The target is an HxlR family transcriptional regulator from Actinomycetes.

Target sequence: MDVPDQVSEALTTCRLRDVLDRVGDKWSVLIMALLGDGPRRYSDLRRSIDGISQRMLTLTLRSLERDGLVIRTVTPTTPPRVDYELTPVGHTLSKEVSSLIQWSERHREYIGMSRRSYDAR

Starting nanobody sequence: EVQLVESGGGLVQPGGSLTLSCAASGFDFGFYKMAWYRQAPGKKRELVAGVNIPGGTNYMDSVKGRFTISRDNAKNSVYLQMNSLRAEDTAVYYCAAKLFGQSDYEYWGQGTLVTVSS

Predicted starting complex, target first:
Amino acid sequence: MDVPDQVSEALTTCRLRDVLDRVGDKWSVLIMALLGDGPRRYSDLRRSIDGISQRMLTLTLRSLERDGLVIRTVTPTTPPRVDYELTPVGHTLSKEVSSLIQWSERHREYIGMSRRSYDAR
Amino acid sequence: EVQLVESGGGLVQPGGSLTLSCAASGFDFGFYKMAWYRQAPGKKRELVAGVNIPGGTNYMDSVKGRFTISRDNAKNSVYLQMNSLRAEDTAVYYCAAKLFGQSDYEYWGQGTLVTVSS
Repeated sequence: MDVPDQVSEALTTCRLRDVLDRVGDKWSVLIMALLGDGPRRYSDLRRSIDGISQRMLTLTLRSLERDGLVIRTVTPTTPPRVDYELTPVGHTLSKEVSSLIQWSERHREYIGMSRRSYDAR
Repeated sequence: EVQLVESGGGLVQPGGSLTLSCAASGFDFGFYKMAWYRQAPGKKRELVAGVNIPGGTNYMDSVKGRFTISRDNAKNSVYLQMNSLRAEDTAVYYCAAKLFGQSDYEYWGQGTLVTVSS
């Protein structure tokens, strides 16, 4: 192994499991979908996502920001205006997640028939 | 099976109003951008109105102020309220759906005819 331990450890914390956690997180996917058409205010995101608590929205946005998928911008008004938008990397992930969903939708009937056949054994 | 089923087309006098409906099934509607397109005989299909996932709307210039697109995620439906109809609005109107993050509309309805005539 030719990669230094500190660099190798950083790379391994961004491994497949971390990606799967992100794409499997309903709130993360919804936020990426909502931001796909440009920047949005925190309050707009909160109103657009039924059932999300303020705490969960904040935690999810922080996670996306930490991963470099979203940029947070604060304008010092009263109250402060907070805007979010996808980074270029965030847009690429959003496109990949969308393609995976398309695959799933296109094969729903096939998978359903396969399950019925298997279960009939 | 994915289906987009338009309804509400018909014959209407100039200045009249019509509401088009599109019922969607077979996909997770809340992740799709929805749009109405139209095609008049001998013309290219053109975007009339779109509604994105958060509910933001866009319109072609000639219909702004006259047409209103809306969506109802609970009913998996999209609507086009058409007011102050003109002869140039005569066309077959199509409902279309595009998944977030995609550039092309994947699903299309069969269309409903709108005729604006005296």

All structures and binding effects described here are computed predictions, and none has been measured.

## Candidate 1: Y32F+E106R

Y32F+E106R appears to impair predicted binding. In the starting binder, Tyr32 of CDR1 grazes target Glu105, and Glu106 of CDR3 hydrogen-bonds to target Gln102. The mutant has no reliable modelled complex. Losing the tyrosine hydroxyl or placing a positive charge near target Arg106 could each be responsible. The starting sequence remains the working design.

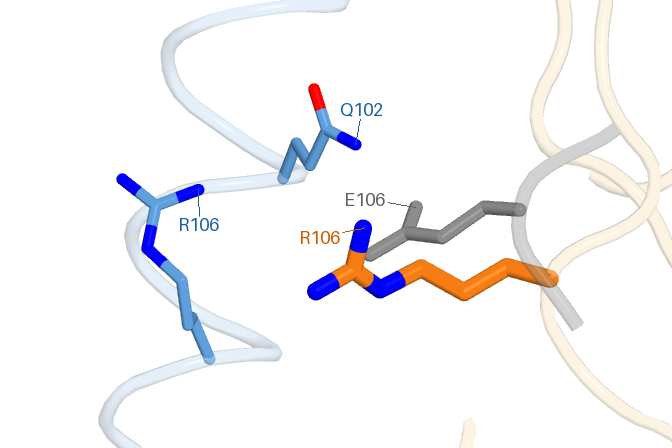
Binder mutation E106R, with the old side chain in gray, the new one in orange, and target Gln102 and Arg106 in blue. Each close-up shows one of several predicted models, with close polar atoms joined by dashes; some don't hold up in repeat predictions, and the text doesn't count them.

## Candidate 2: N52Y+F100I

Predicted affinity for N52Y+F100I is compromised. Binder Asn52, in CDR2, only brushes target Asp37. Binder Phe100, in CDR3, lies against target Val29, Ala33, Ser98 and Ile101, and its backbone hydrogen-bonds to that serine. The mutant cannot be placed with confidence. Isoleucine may cover this helical surface less fully than an aromatic ring, although the tyrosine could also contribute. Neither mutation is kept.

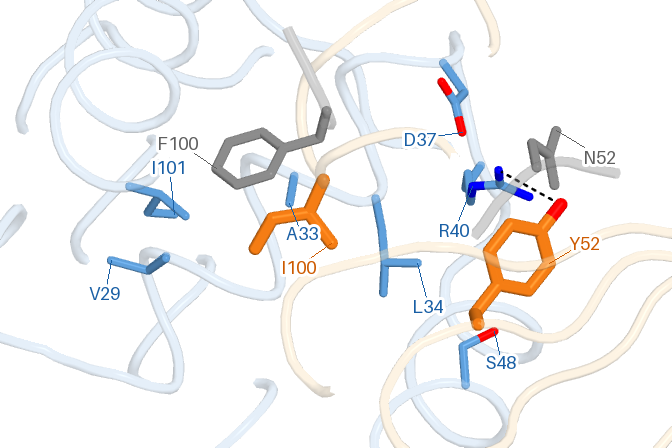
Binder mutations F100I and N52Y with target Val29, Ala33, Asp37 and Ile101.

## Candidate 3: K33R

With K33R, computed target engagement is comparable to that of the working design. Both lysine and arginine at this CDR1 position form a salt bridge with Asp37 in a target loop, suggesting that either positive group serves. The binder keeps Lys33.

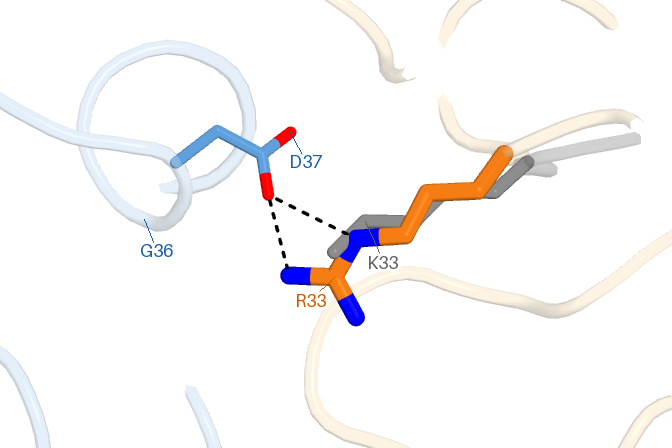
Binder mutation K33R with target Gly36 and Asp37.

## Candidate 4: I53L+L99S

I53L+L99S probably impairs binding, according to the prediction. Binder Ile53, in CDR2, rests on target Leu34, while Leu99 in CDR3 covers target Ser98, Ile101 and Gln102. A small polar serine would plausibly leave that patch exposed, but with two mutations and no dependable structure the cause is unresolved. Both are dropped.

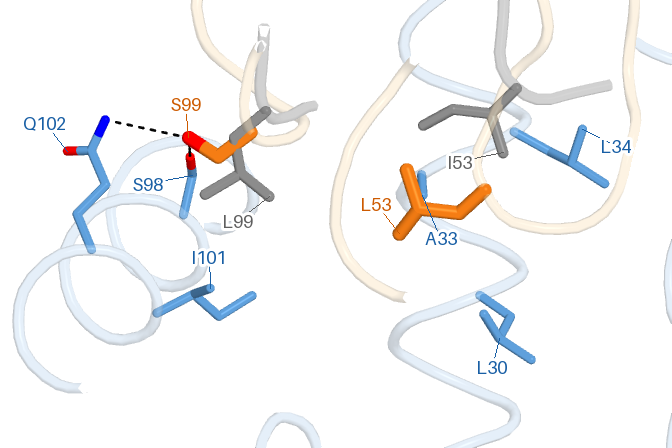
Binder mutations L99S and I53L with target Leu34, Ser98, Ile101 and Gln102.

## Candidate 5: F31L+G101A

The F31L+G101A variant's predicted affinity increases greatly. In CDR1, Phe31 presses against target Val29 and Leu30, whereas leucine touches them lightly and also reaches target Ala33 and Ile101. In CDR3, Gly101 skims target Lys95 and Ser98, whereas alanine settles against target Ser94 and Lys95. Binder Tyr32 also gains a hydrogen bond to target Glu105.

The added methyl group may fill a gap and steady CDR3, and the smaller leucine may let CDR1 seat differently, but their contributions are not separated. This variant becomes the working design.

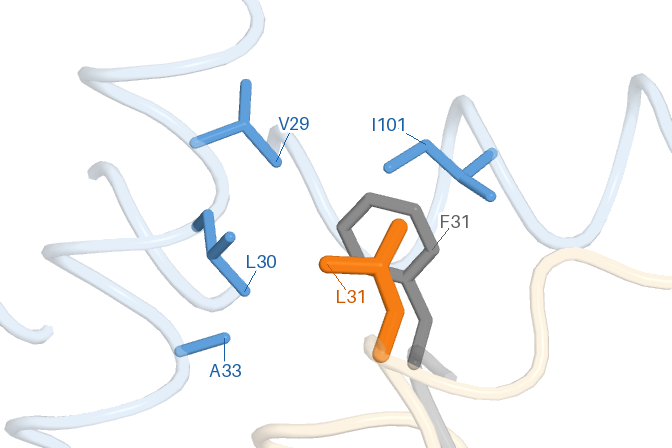
Binder mutation F31L with target Val29, Leu30, Ala33 and Ile101.

## Candidate 6: A101G+E106D

Relative to the working design, A101G+E106D is predicted to disfavor complex formation. Glycine exchanges the packing on target Ser94 and Lys95 for glancing contact with target Lys95 and Ser98. The shorter binder Asp106 keeps the hydrogen bond to target Gln102 but loses the salt bridge that glutamate makes with target Arg106 in the working design. Either CDR3 loss could matter, and neither mutation is retained.

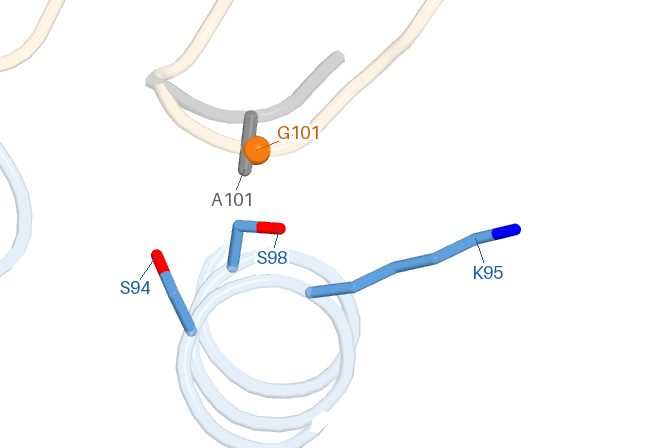
Binder mutation A101G with target Ser94, Lys95 and Ser98.

## Candidate 7: F27H+F100S

F27H+F100S appears to impair predicted binding severely. Binder Phe27, in CDR1, has only marginal contact with target Glu105, while binder Phe100 spans target Val29, Ala33, Ser94, Ser98 and Ile101. No trustworthy complex emerges for the mutant. Removing the well-packed ring at position 100 is the likelier cause, though it is not tested alone. The working design stands.

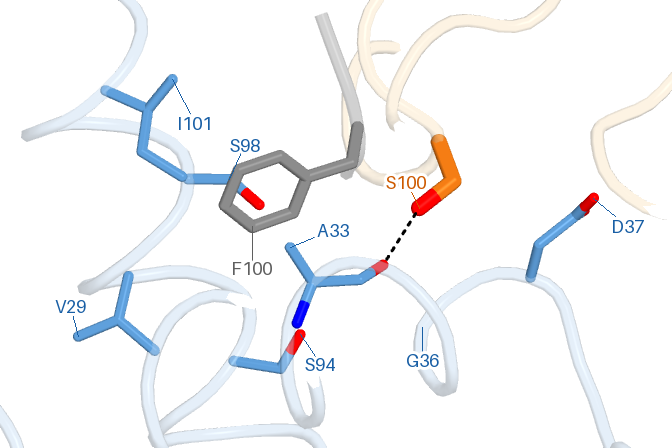
Binder mutation F100S with target Val29, Ala33, Ser94, Ser98 and Ile101.

## Candidate 8: A101G+Q102S

Expected affinity for A101G+Q102S is heavily compromised. Glycine again gives up the alanine's packing. Binder Gln102, in CDR3, hydrogen-bonds to target Ser98 and lies against target Gln102, whereas the shorter serine scarcely reaches the former. The salt bridge from binder Glu106 to target Arg106 also disappears. These losses suggest a looser hold along the target helix, and the pair is discarded.

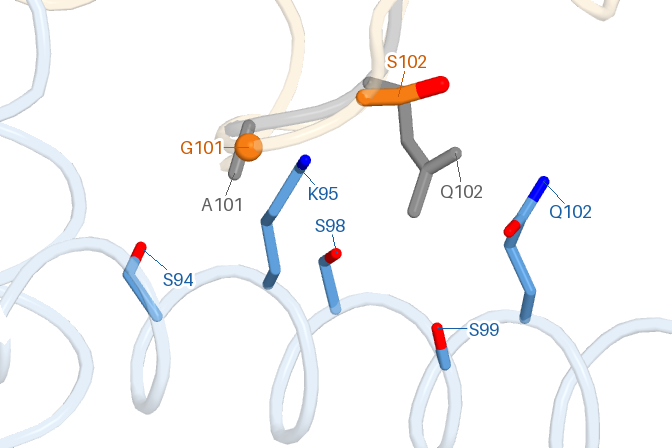
Binder mutations Q102S and A101G with target Ser94, Lys95, Ser98 and Gln102.

## Candidate 9: Q102L

Q102L probably impairs binding, and the computed loss is large. Leucine is close to glutamine in size but cannot hydrogen-bond to target Ser98 through its side chain. Although the mutant's placement is uncertain, this single mutation suggests that the polar amide matters beyond its bulk. The binder keeps Gln102.

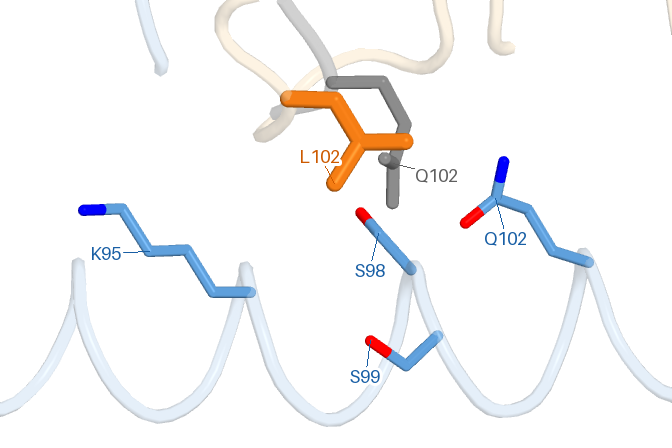
Binder mutation Q102L with target Lys95, Ser98, Ser99 and Gln102.

## Candidate 10: Y32H+A101W

The Y32H+A101W variant's modelled affinity decreases sharply. Histidine may be too short to reproduce the hydrogen bond from binder Tyr32 to target Glu105, and tryptophan may be too bulky where binder Ala101 meets target Ser94 and Lys95. Without a reliable complex both explanations are tentative. Neither mutation goes forward.

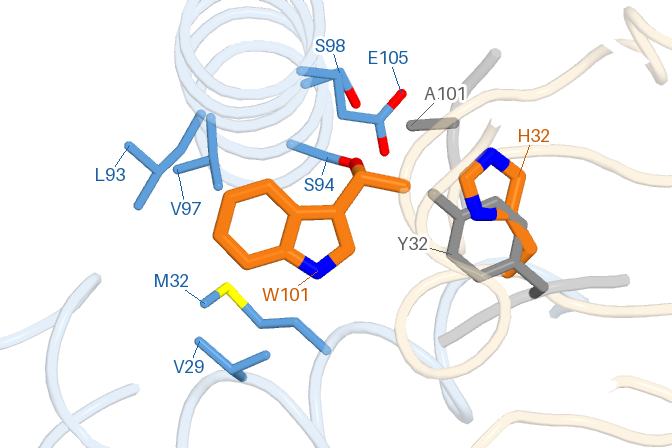
Binder mutations A101W and Y32H with target Ser94, Val97, Ser98 and Glu105.

## Candidate 11: N52K+A101E

Relative to the working design, N52K+A101E seems to leave predicted complex formation unaffected. Binder Lys52 rests against target Asp37, as the asparagine does. Binder Glu101 preserves the packing on target Ser94 and Lys95, extends it to target Ser98, and hydrogen-bonds to target Ser94. Position 101 can thus accommodate more than a methyl group. The extra contacts bring no net gain, perhaps because partly burying charged groups is costly, and the working design is unchanged.

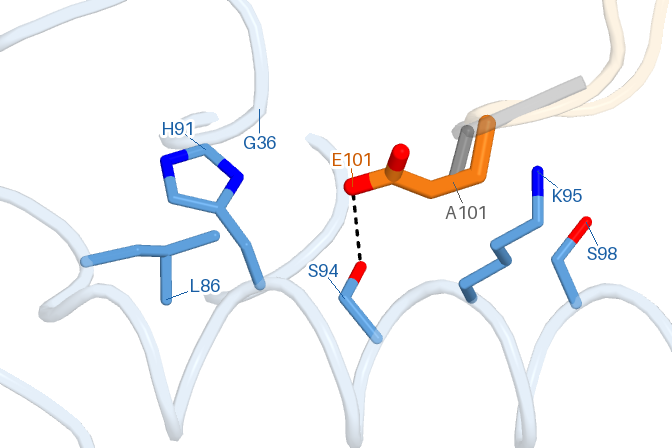
Binder mutation A101E with target Ser94, Lys95 and Ser98.

## Candidate 12: Q102L+S103P

Q102L+S103P appears to weaken predicted binding. Binder Leu102 lies against target Ser98 and Gln102 without the glutamine's hydrogen bond, and neither serine nor proline at CDR3 position 103 makes lasting contact with the target. Binder Phe100 gains contact with target Met32 but loses target Ile101, and the backbone hydrogen bond to target Ser98 passes from binder Phe100 to Ala101.

The penalty is milder than for Q102L alone, possibly because proline reshapes the loop around the leucine. The pair is still set aside.

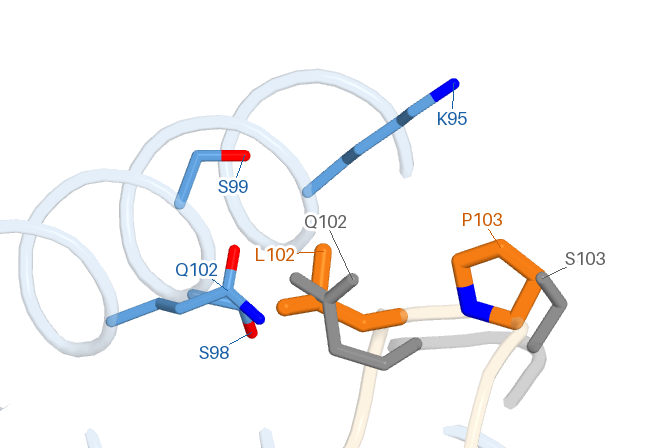
Binder mutations Q102L and S103P with target Lys95, Ser98, Ser99 and Gln102.

## Candidate 13: L99G+E106L

Predicted affinity for L99G+E106L is severely compromised. Glycine removes the binder side chain that covers target Ser98, Ile101 and Gln102, and may make CDR3 more flexible. Leucine at binder position 106 cannot make the polar contacts to target Gln102 and Arg106. There is no well-defined complex to distinguish these effects, and both mutations are rejected.

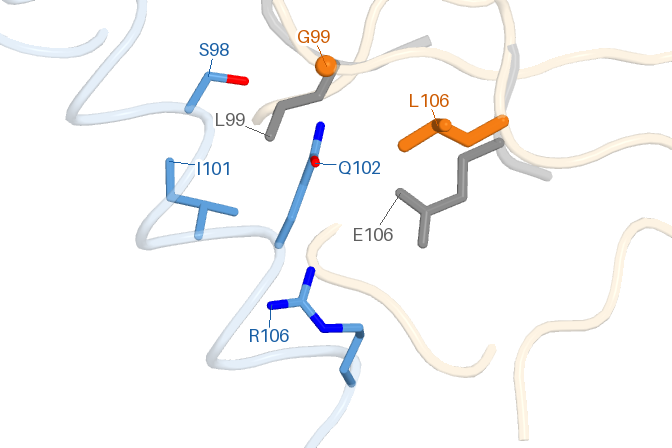
Binder mutations L99G and E106L with target Ser98, Ile101, Gln102 and Arg106.

## Candidate 14: G30R+E106N

With G30R+E106N, computed target engagement improves on the working design. Binder Gly30, in CDR1, has no persistent target contact, whereas arginine lies against target Leu30, plausibly using the nonpolar stretch of its side chain. Binder Asn106 only grazes target Gln102, giving up both the hydrogen bond to it and the salt bridge to target Arg106.

Those polar contacts are therefore dispensable in this combination. The new CDR1 packing may outweigh their loss, but neither mutation is isolated. Both enter the working design.

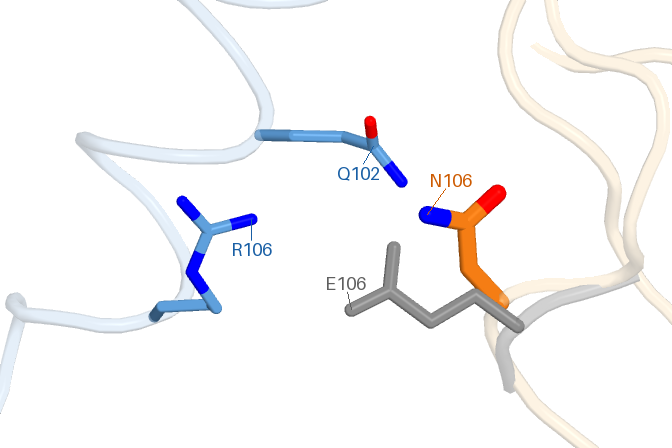
Binder mutation E106N with target Gln102 and Arg106.

## Candidate 15: F100L+A101D

F100L+A101D probably impairs binding, by a wide predicted margin. Leucine keeps binder position 100 hydrophobic but lacks the broad ring that reaches from target Val29 and Ala33 to Ser94, Ser98 and Ile101. Aspartate replaces the binder alanine resting on target Lys95. The mutant has no convincing modelled fit. The earlier tolerance of glutamate at position 101 points toward the lost ring, although the shorter aspartate may behave differently. Neither mutation is kept.

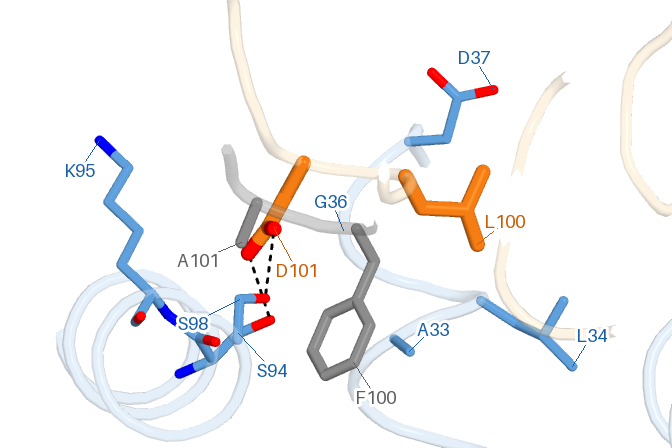
Binder mutations F100L and A101D with target Ala33, Ser94, Lys95 and Ser98.

## Candidate 16: G56D

The G56D variant's predicted affinity increases. Binder Gly56, in CDR2, makes no stable contact with the target, while aspartate forms a salt bridge with Arg40 in a target loop. As this is the only mutation, the added charge pair is the likely source of the gain. Asp56 joins the working design.

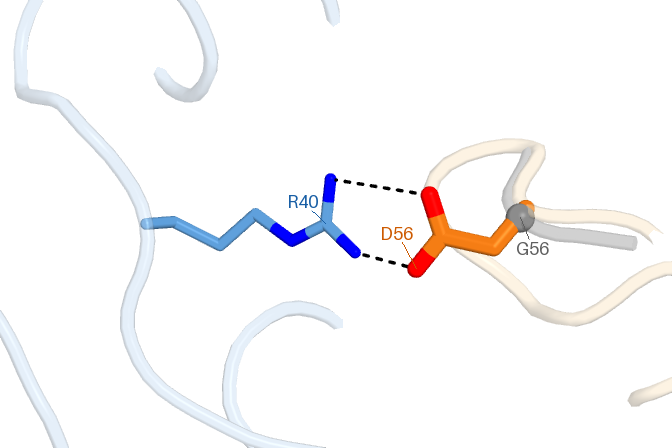
Binder mutation G56D with target Arg40.

## The resulting design and the target's preferences

The best design overall is candidate 16, which carries G30R+F31L+G56D+G101A+E106N relative to the start. It is predicted to bind far better than the starting nanobody, and its interface is modelled with confidence.

Final sequence: EVQLVESGGGLVQPGGSLTLSCAASGFDFRLYKMAWYRQAPGKKRELVAGVNIPGDTNYMDSVKGRFTISRDNAKNSVYLQMNSLRAEDTAVYYCAAKLFAQSDYNYWGQGTLVTVSS

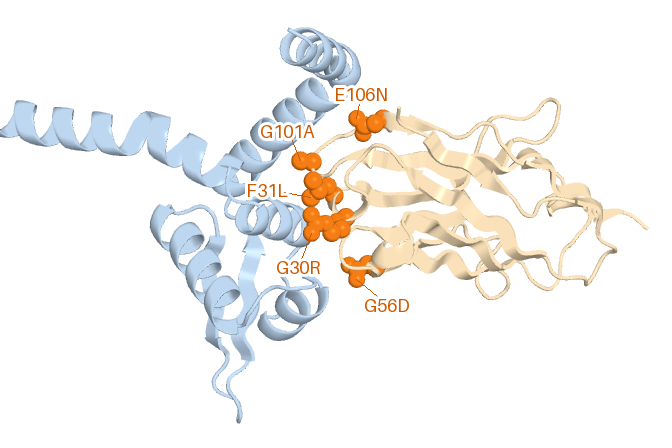
The whole final complex, with the target in pale blue, the binder in pale orange, and side chains that differ from the start as orange spheres.

The predictions favor a CDR3 that combines hydrophobic packing with hydrogen bonds on the target's helices. Binder Leu99 and Phe100 together cover the surface around target Val29, Ala33, Val97, Ser98 and Ile101. Binder Gln102 supplies an amide for target Ser98 and Gln102. Alanine suits binder position 101, and glutamate is tolerated there alongside N52K.

Around this core, the predictions favor charges complementary to the target's loops: lysine or arginine at binder position 33 for target Asp37, and aspartate at 56 for target Arg40. Binder Ile53 and Pro54 give nonpolar cover to target Leu34, binder Arg30 and Leu31 lie against target Leu30, and binder Tyr32 and Tyr107 hydrogen-bond to target Glu105. Binder position 106 need not be acidic, at least when Arg30 is present.

The clearest change to avoid is leucine in place of binder Gln102. On the evidence of paired mutations only, the predictions also disfavor shortening that glutamine, shrinking binder Leu99, removing the aromatic ring of binder Phe100, and placing glycine or tryptophan at binder position 101.